The starting design was an antibody Fv, with a heavy chain (HC) and a light chain (LC), modelled against a DUF2185 domain-containing protein from Comamonadaceae. Nothing was measured at the bench: every structure and outcome here came from prediction.

Target: MTWNFLQPRNLAVITTNRVVAGENEVLHVSHDEDDGGWQFLDGAAFAEADALVVGLGRMIDSDPTLAELADLPEGFVAKRRSKSDAWVRERRV

Starting design: VH: EVQLVESGGGLVQPGGSLRLSCAASGYTFSNYFMNWVRQAPGKGLEWMGWILTSKGLRIYADSVKGRFTFSLDTSKSTAYLQMNSLRAEDTAVYYCARRTFTVGFRYWGQGTLVTVSS VL: DIQMTQSPSSLSASVGDRVTITCKASQNIDQDIAWYQQKPGKAPKALIYSADERFSGVPYRFSGSGSGTDFTLTISSLQPEDFATYYCQQEVIEPWTFGQGTKVEIK

Backbone model:
């Protein structure tokens, strides 16, 4: 698989225990301007207790459709209704 | 250069509370995971969780969840570990250790000893 | 949780010996492993990250290798200051677990 992110595969990214468990799909992605970090979330209510950190490469390997977001700028979010729907990008309010 | 200095360790009775500090210094303006790691006497290293300095997000290992709380005072570049409902098995040297988004625990403090005993 | 098992738990060696320490992960961790050195009464010191990358200032006699579940730390020519306990740690997913340690002793 071609690696298209500027960040390395071992970049620590925030996700949820439900995403890692395969219970929920990644539907909301942010590239944060406060720390340059990435979040890969399921769009459900996010509690601190649900948070988990994994390597960016593991996220992309688990769902290759996330590779499309390699060029998502800092300060932006991408949302989709399902894994088969297109991403809609918007600047974080 | 980055330096980490833990303080606040000491003797405490079971059921008691203690607050540890991890003061960071050095000319580094970067975001990182401040980790807490403990080592019981004669034993190995146990990861306890982290606080992300940019967001204040906190993750705890199961062994300490509900009893320990991480916090920050960013104006003082200091992380805190509040320990409550202490047990004898919490006796350990407590370290703070800094992890960036891509590199392991490069910087460690010297550790502070907590002894939980009657 | 990912378990990290080190072998051996201890070893004795002489100055100048080649020393190899192994670490086995209970599941695939790619190359997301770090190695630390700890001397008695001291904090751990970072040696290797990403399986085979030395931290700045770490002597070249320290090298790491492996991918997947089997990893090694090698000291090519043991020096007096290398007698210590060595820990591996997986960094692929939390909890970021450590191996139980390998004590390297003189003689």
């Amino acid at each position: 698989m071609t690696w298209n992110f500027l960040q390395p595969r071992n970049l620590a990214v925030i996700t949820t225990n439900r995403v890692v468990a395969g219970e929920n799909e990644v539907l909301h992605v942010s590239h944060d301007e406060d720390d340059g970090g990435w979040q890969f979330l399921d769009g459900a209510a996010f509690a601190e207790a649900d948070a988990l950190v994994v390597g960016l490469g593991r996220m992309i390997d688990s769902d290759p459709t996330l590779a499309e977001l390699a060029d998502l700028p800092e300060g932006f979010v991408a949302k989709r209704r399902s894994k088969s729907d297109a991403w809609v990008r918007e600047r974080r309010v | 250069e980055v330096q980490l200095v833990e303080s606040g360790g000491g003797l405490v009775q079971p059921g008691g509370s203690l607050r540890l500090s991890c003061a960071a210094s050095g000319y580094t303006f970067s975001n990182y995971f401040m980790n807490w790691v403990r080592q019981a006497p004669g034993k190995g290293l146990e990861w306890m969780g982290w606080i992300l300095t940019s967001k204040g997000l906190r993750i705890y290992a199961d062994s300490v969840k509900g009893r320990f709380t991480f916090s920050l005072d960013t104006s003082k570049s200091t992380a805190y570990l509040q320990m409550n409902s202490l047990r004898a098995e919490d006796t350990a040297v407590y370290y703070c250790a800094r992890r960036t988004f891509t590199v392991g625990f490069r910087y460690w403090g010297q550790g502070t000893l907590v002894t939980v005993s009657s | 949780d990912i378990q990290m098992t080190q072998s051996p738990s201890s070893l004795s060696a002489s100055v100048g010996d080649r020393v190899t320490i192994t670490c086995k992960a209970s599941q695939n961790i790619d190359q997301d492993i770090a190695w630390y050195q700890q001397k008695p009464g001291k904090a751990p010191k970072a040696l290797i990250y990403s399986a085979d990358e030395r931290f700045s200032g770490v002597p070249y006699r320290f090298s790491g290798s492996g991918s997947g579940t089997d990893f090694t730390l090698t000291i090519s020519s043991l020096q007096p200051e290398d007698f210590a306990t060595y820990y591996c740690q997986q960094e692929v997913i939390e909890p970021w677990t450590f191996g139980q340690g390998t004590k390297v002793e003189i003689k």

Numbering runs sequentially along each chain, and residues without an HC or LC label belong to the target.

HC F33, HC W50 and LC W96 gathered around V53 on a target strand, with LC I93 against neighbouring L52 and V54. In CDR-H2, HC K55 formed salt bridges with D32, D34 and D35, while HC R58 paired with E48. From CDR-H3, HC F101 and HC T102 lay along the stretch from P8 to A12. Across the site, LC D30 met the target's helical R58.

## Variant 1: HC F33R

With HC F33R, predicted affinity fell sharply. The phenylalanine had rested against A12 and V53, and the variant could not be placed reliably. A charged side chain probably suited this nonpolar patch poorly.

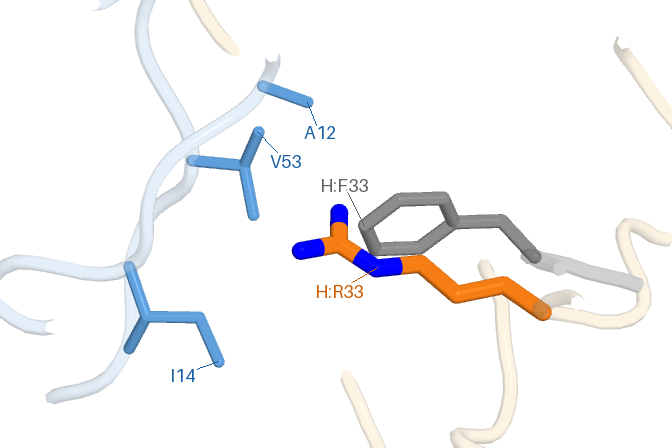
HC F33R overlaid on the earlier pose near A12, I14 and V53, with the old side chain gray, the new one orange and target residues blue. Throughout, dashed lines are the polar contacts of just the one model drawn; a bond that most other predictions lack is treated as absent in the text.

## Variant 2: HC K55P, G56L, R58M and LC V92I

These four replacements underperformed badly in silico, leaving no dependable pose. They removed the charges that HC K55 and HC R58 had offered to the aspartate cluster and E48. That was a plausible cost, though no single replacement could be blamed.

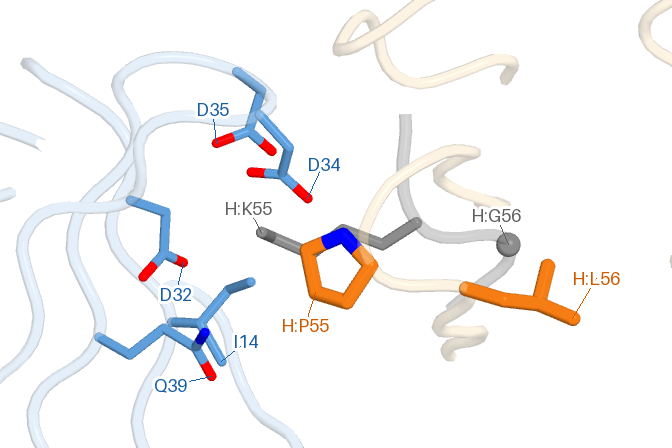
HC K55P and G56L overlaid on the earlier pose near I14, D32, D34, D35 and Q39.

## Variant 3: HC W50Y, I59V and LC I93M, W96I

This combination ranked far worse, and its placement was uncertain. Both tryptophans beside V53 became smaller, and the isoleucines against A51, L52 and V54 changed too. Hydrophobic character alone apparently did not preserve the fit.

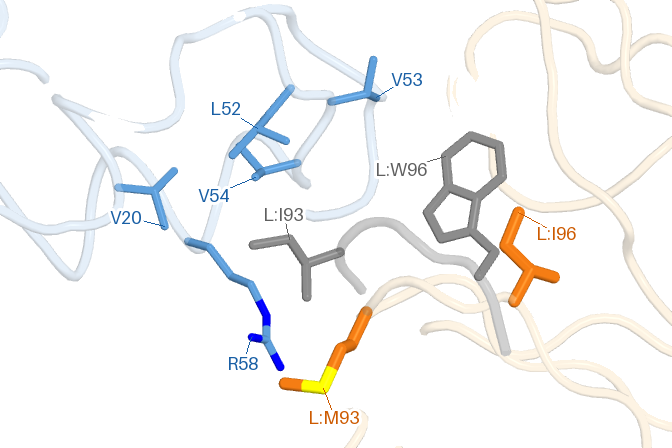
LC I93M and W96I near V20, L52, V53, V54 and the target's R58.

## Variant 4: HC I59V

On its own, HC I59V was predicted to weaken binding greatly. The isoleucine had touched A51, and with valine, one carbon smaller, no reliable pose emerged. This replacement could have accounted for the previous result, although its companions there might also have done harm.

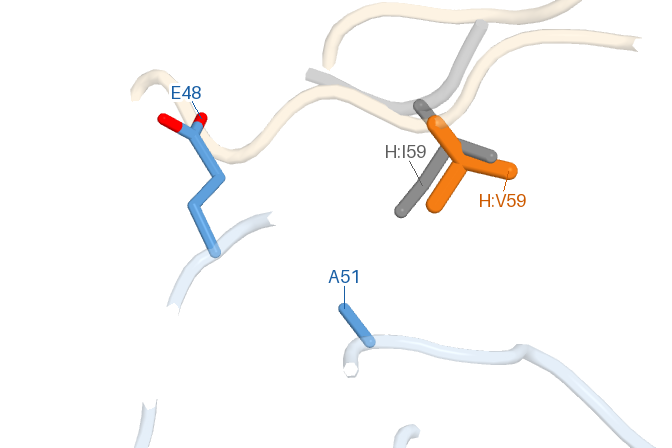
HC I59V near E48 and A51.

## Variant 5: HC G104P

HC G104P raised predicted affinity greatly and became the current lead. Neither residue made lasting contact with the target, so contacts did not explain the gain. Proline restricts the backbone and may have steadied CDR-H3.

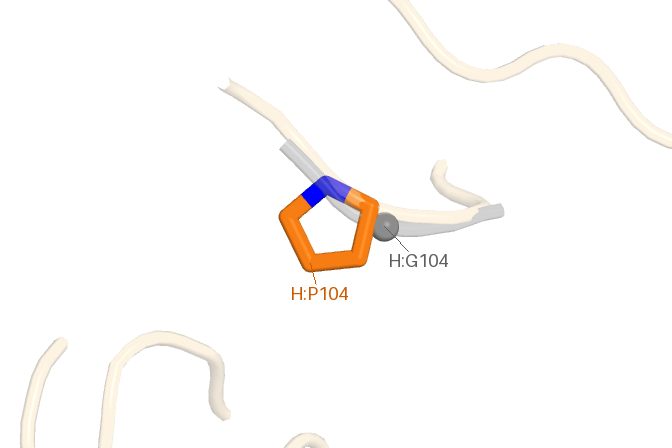
HC G104P, with no target residue close enough to draw.

## Variant 6: LC E94D

LC E94D outperformed the current lead in silico and was carried forward. Glutamate had touched L52 and V53 and hydrogen-bonded to the V53 backbone. Aspartate kept that bond and the L52 contact and added a main-chain bond to V53, although HC F101 lost its packing against A12. The shorter side chain may have seated the loop better along the strand.

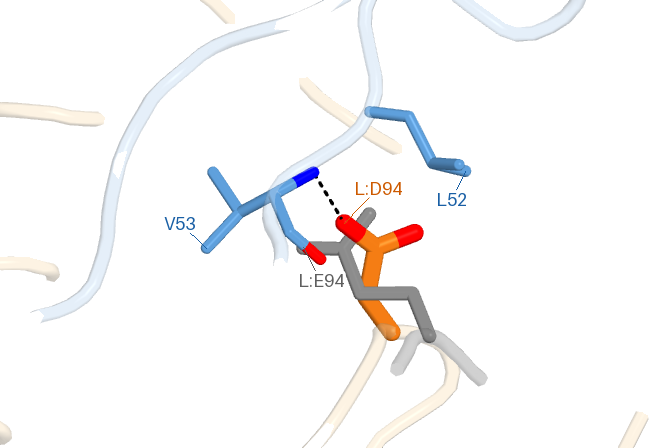
LC E94D beside L52 and V53.

## Variant 7: HC R58K

Predicted affinity held level with HC R58K, which was not adopted. Lysine reproduced arginine's packing, backbone hydrogen bond and salt bridge with E48, suggesting that either positive side chain would serve.

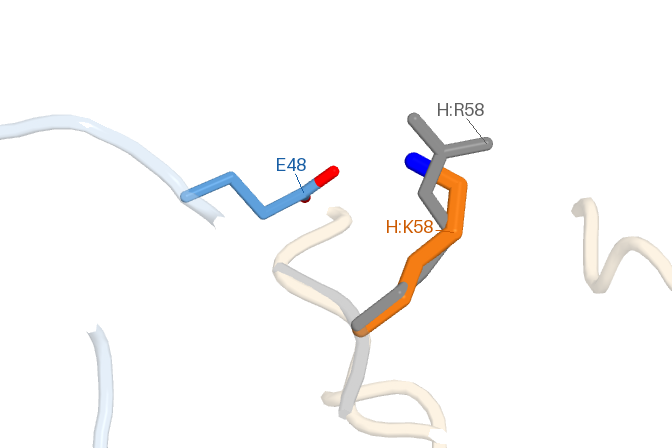
HC R58K beside E48.

## Variant 8: HC R99V

The HC R99V variant ranked much worse. Arginine had only grazed N10 and A12, and valine reached neither. HC T102 lost its contact with P8 and its hydrogen bond to N10, while HC V103 gained a backbone bond to N10. The arginine may therefore have helped organise CDR-H3.

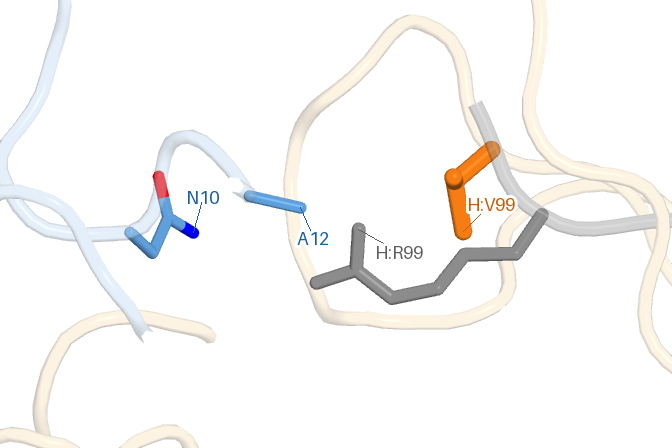
HC R99V near N10 and A12.

## Variant 9: LC D94P

LC D94P was predicted to weaken binding. Aspartate's hydrogen bonds to V53 disappeared, leaving only a faint contact, and LC V92 lost its backbone bond to G55. Proline has neither a backbone NH nor a polar side chain, which probably undermined pairing with the strand.

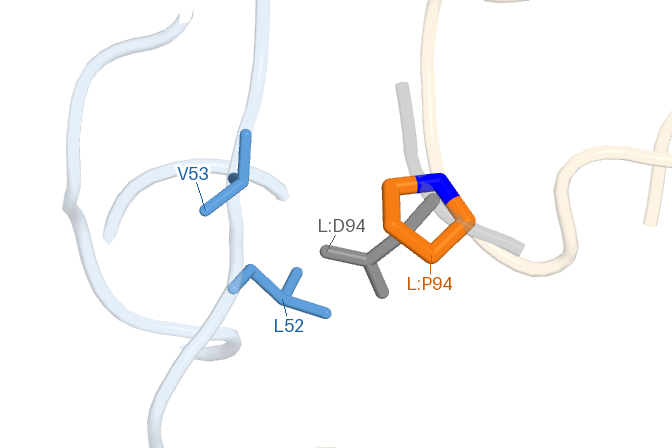
LC D94P beside L52 and V53.

## Variant 10: LC D94T

LC D94T ranked about level, so aspartate stayed. Threonine preserved the hydrogen bonds to V53 and leaned on that residue instead of L52. Hydrogen bonding seemed to matter more here than negative charge.

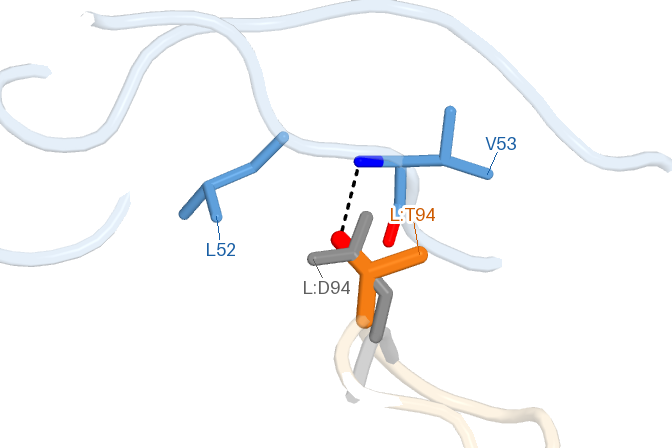
LC D94T beside L52 and V53.

## Variant 11: HC L52T

Predicted affinity dropped steeply with HC L52T. Leucine had only brushed I14 and D35, but threonine lost even that, and HC K55 no longer rested against I14. The leucine's bulk may have supported its CDR-H2 neighbours.

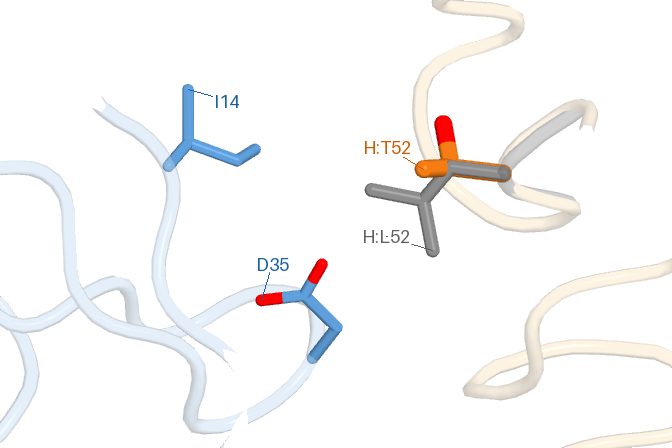
HC L52T near I14 and D35.

## Variant 12: LC S50Y

LC S50Y made no appreciable difference in silico and was left behind. Tyrosine lay against N10, which serine had only skimmed in the current lead, but the added contact brought no evident benefit.

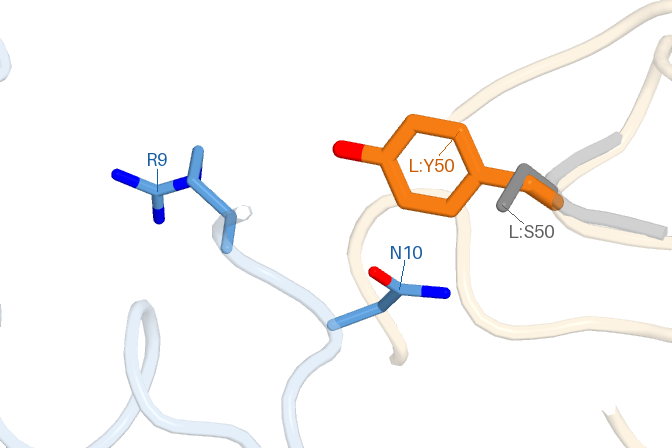
LC S50Y near R9 and N10.

## Variant 13: HC L57M

The ranking hardly moved with HC L57M, and leucine remained. Methionine kept the contacts with I14 and F46 but gave up E48 and A51. Packing gained by HC F101 against A12 and LC I93 against V20 may have compensated.

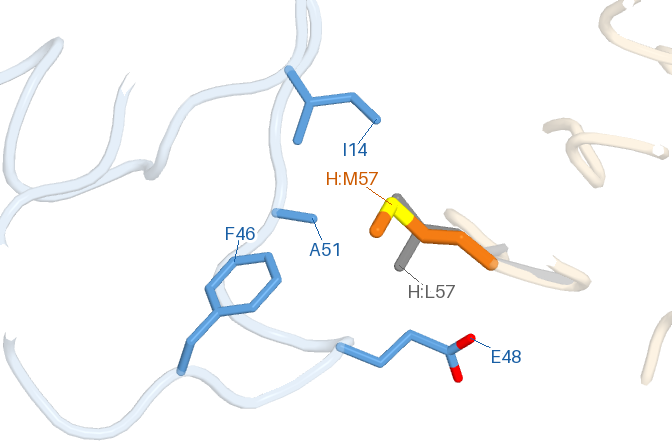
HC L57M among I14, F46, E48 and A51.

## Variant 14: HC G56E, R58L and LC D32H, E91R

Together, these replacements ranked far worse and gave no trustworthy pose. Leucine at HC 58 could not form the salt bridge with E48, and HC G56E put a negative charge near that same acid. The LC positions had made little or no target contact, but their effects could not be separated out.

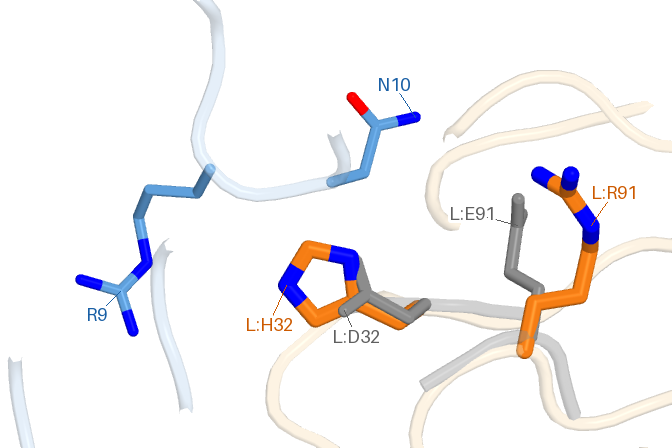
LC D32H and E91R overlaid on the earlier pose near R9 and N10.

## Variant 15: HC N31G, R58K, R106E and LC V92E

Predicted affinity rose with this set, which became the current lead. LC E92 kept valine's backbone bond to G55 and its packing against the target's R58, adding a salt bridge to that arginine as LC D30 lost its own. HC K58 still held E48, HC G31 gave up most of asparagine's contact with D35, and HC 106 stayed clear of the target. The new salt bridge was a plausible contributor, but only HC R58K had been tried alone, with a neutral result.

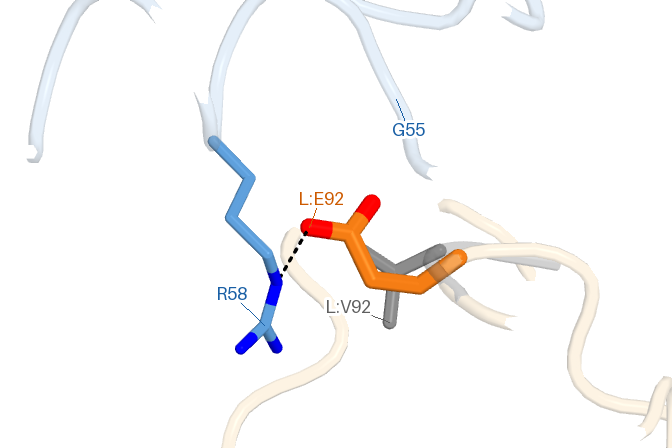
LC V92E beside G55 and the target's R58.

## Variant 16: HC R99S

HC R99S underperformed by a wide margin in silico. Arginine's light contacts with N10 and A12 vanished, HC F33 parted from A12, and HC K55 from I14. LC D30 also came close to the like-charged D61. As with valine, a short side chain seemed unable to support the surrounding interface.

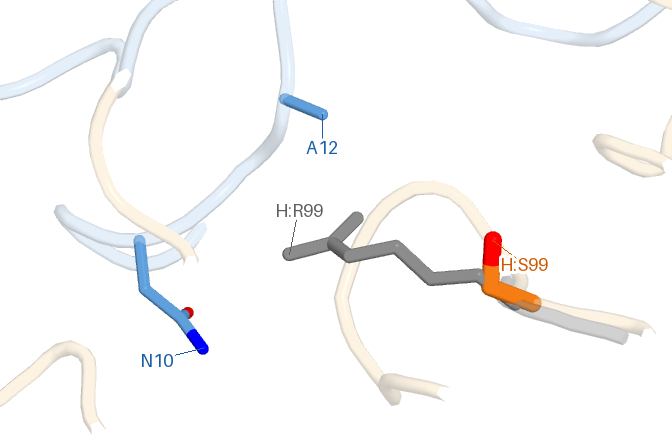
HC R99S near N10 and A12.

## Variant 17: HC L52T, G56A, F101G and LC D94E

This group was predicted to weaken binding severely. Glycine at HC 101 retained the backbone bond to A12 but lost the ring's packing against L11, A12, D35 and G37. HC F33 shifted from A12 and V53 to I14, while LC E94 kept the hydrogen bonds to V53. Since HC L52T had already been very costly alone, the ring's share of the loss remained unknown.

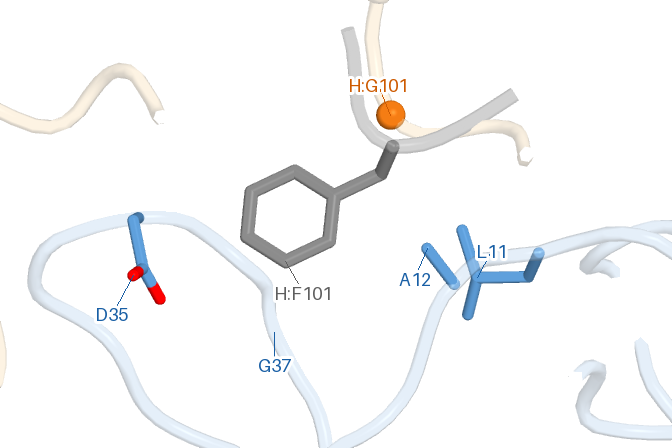
HC F101G near L11, A12, D35 and G37.

## The resulting design

Variant 15 was the best overall, ranking far better than the start with a confidently modelled interface. It carried HC N31G, R58K, G104P and R106E, plus LC V92E and D94D's predecessor glutamate replaced by aspartate (E94D).

Final design: VH: EVQLVESGGGLVQPGGSLRLSCAASGYTFSGYFMNWVRQAPGKGLEWMGWILTSKGLKIYADSVKGRFTFSLDTSKSTAYLQMNSLRAEDTAVYYCARRTFTVPFEYWGQGTLVTVSS VL: DIQMTQSPSSLSASVGDRVTITCKASQNIDQDIAWYQQKPGKAPKALIYSADERFSGVPYRFSGSGSGTDFTLTISSLQPEDFATYYCQQEEIDPWTFGQGTKVEIK

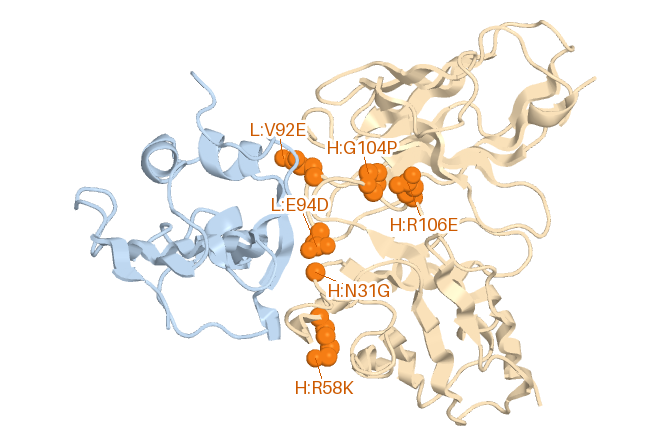
The whole final complex, with the target pale blue, the binder pale orange and side chains that differ from the start as orange spheres.

## What the predictions favored

The predictions favored a closely fitted nonpolar centre: phenylalanine at HC 33 against A12 and V53, and isoleucine at HC 59 against A51. HC W50, HC F101, LC I93 and LC W96 completed this surface, though none was changed alone. HC 57 accepted leucine or methionine.

Around that centre, the favored designs matched the target's charges, with HC K55 at the aspartate cluster, arginine or lysine at HC 58 for E48, and LC E92 facing the target's R58. LC 94 did best with a short polar side chain, aspartate or threonine, bonding to the V53 backbone. Proline at HC 104, leucine at HC 52 and arginine at HC 99 all mattered despite little or no direct contact.

The predictions argued against arginine at HC 33, proline at LC 94, and smaller side chains at HC 52, 59 or 99. Removing the positive charges of CDR-H2 also looked risky, although that was tried only alongside other replacements.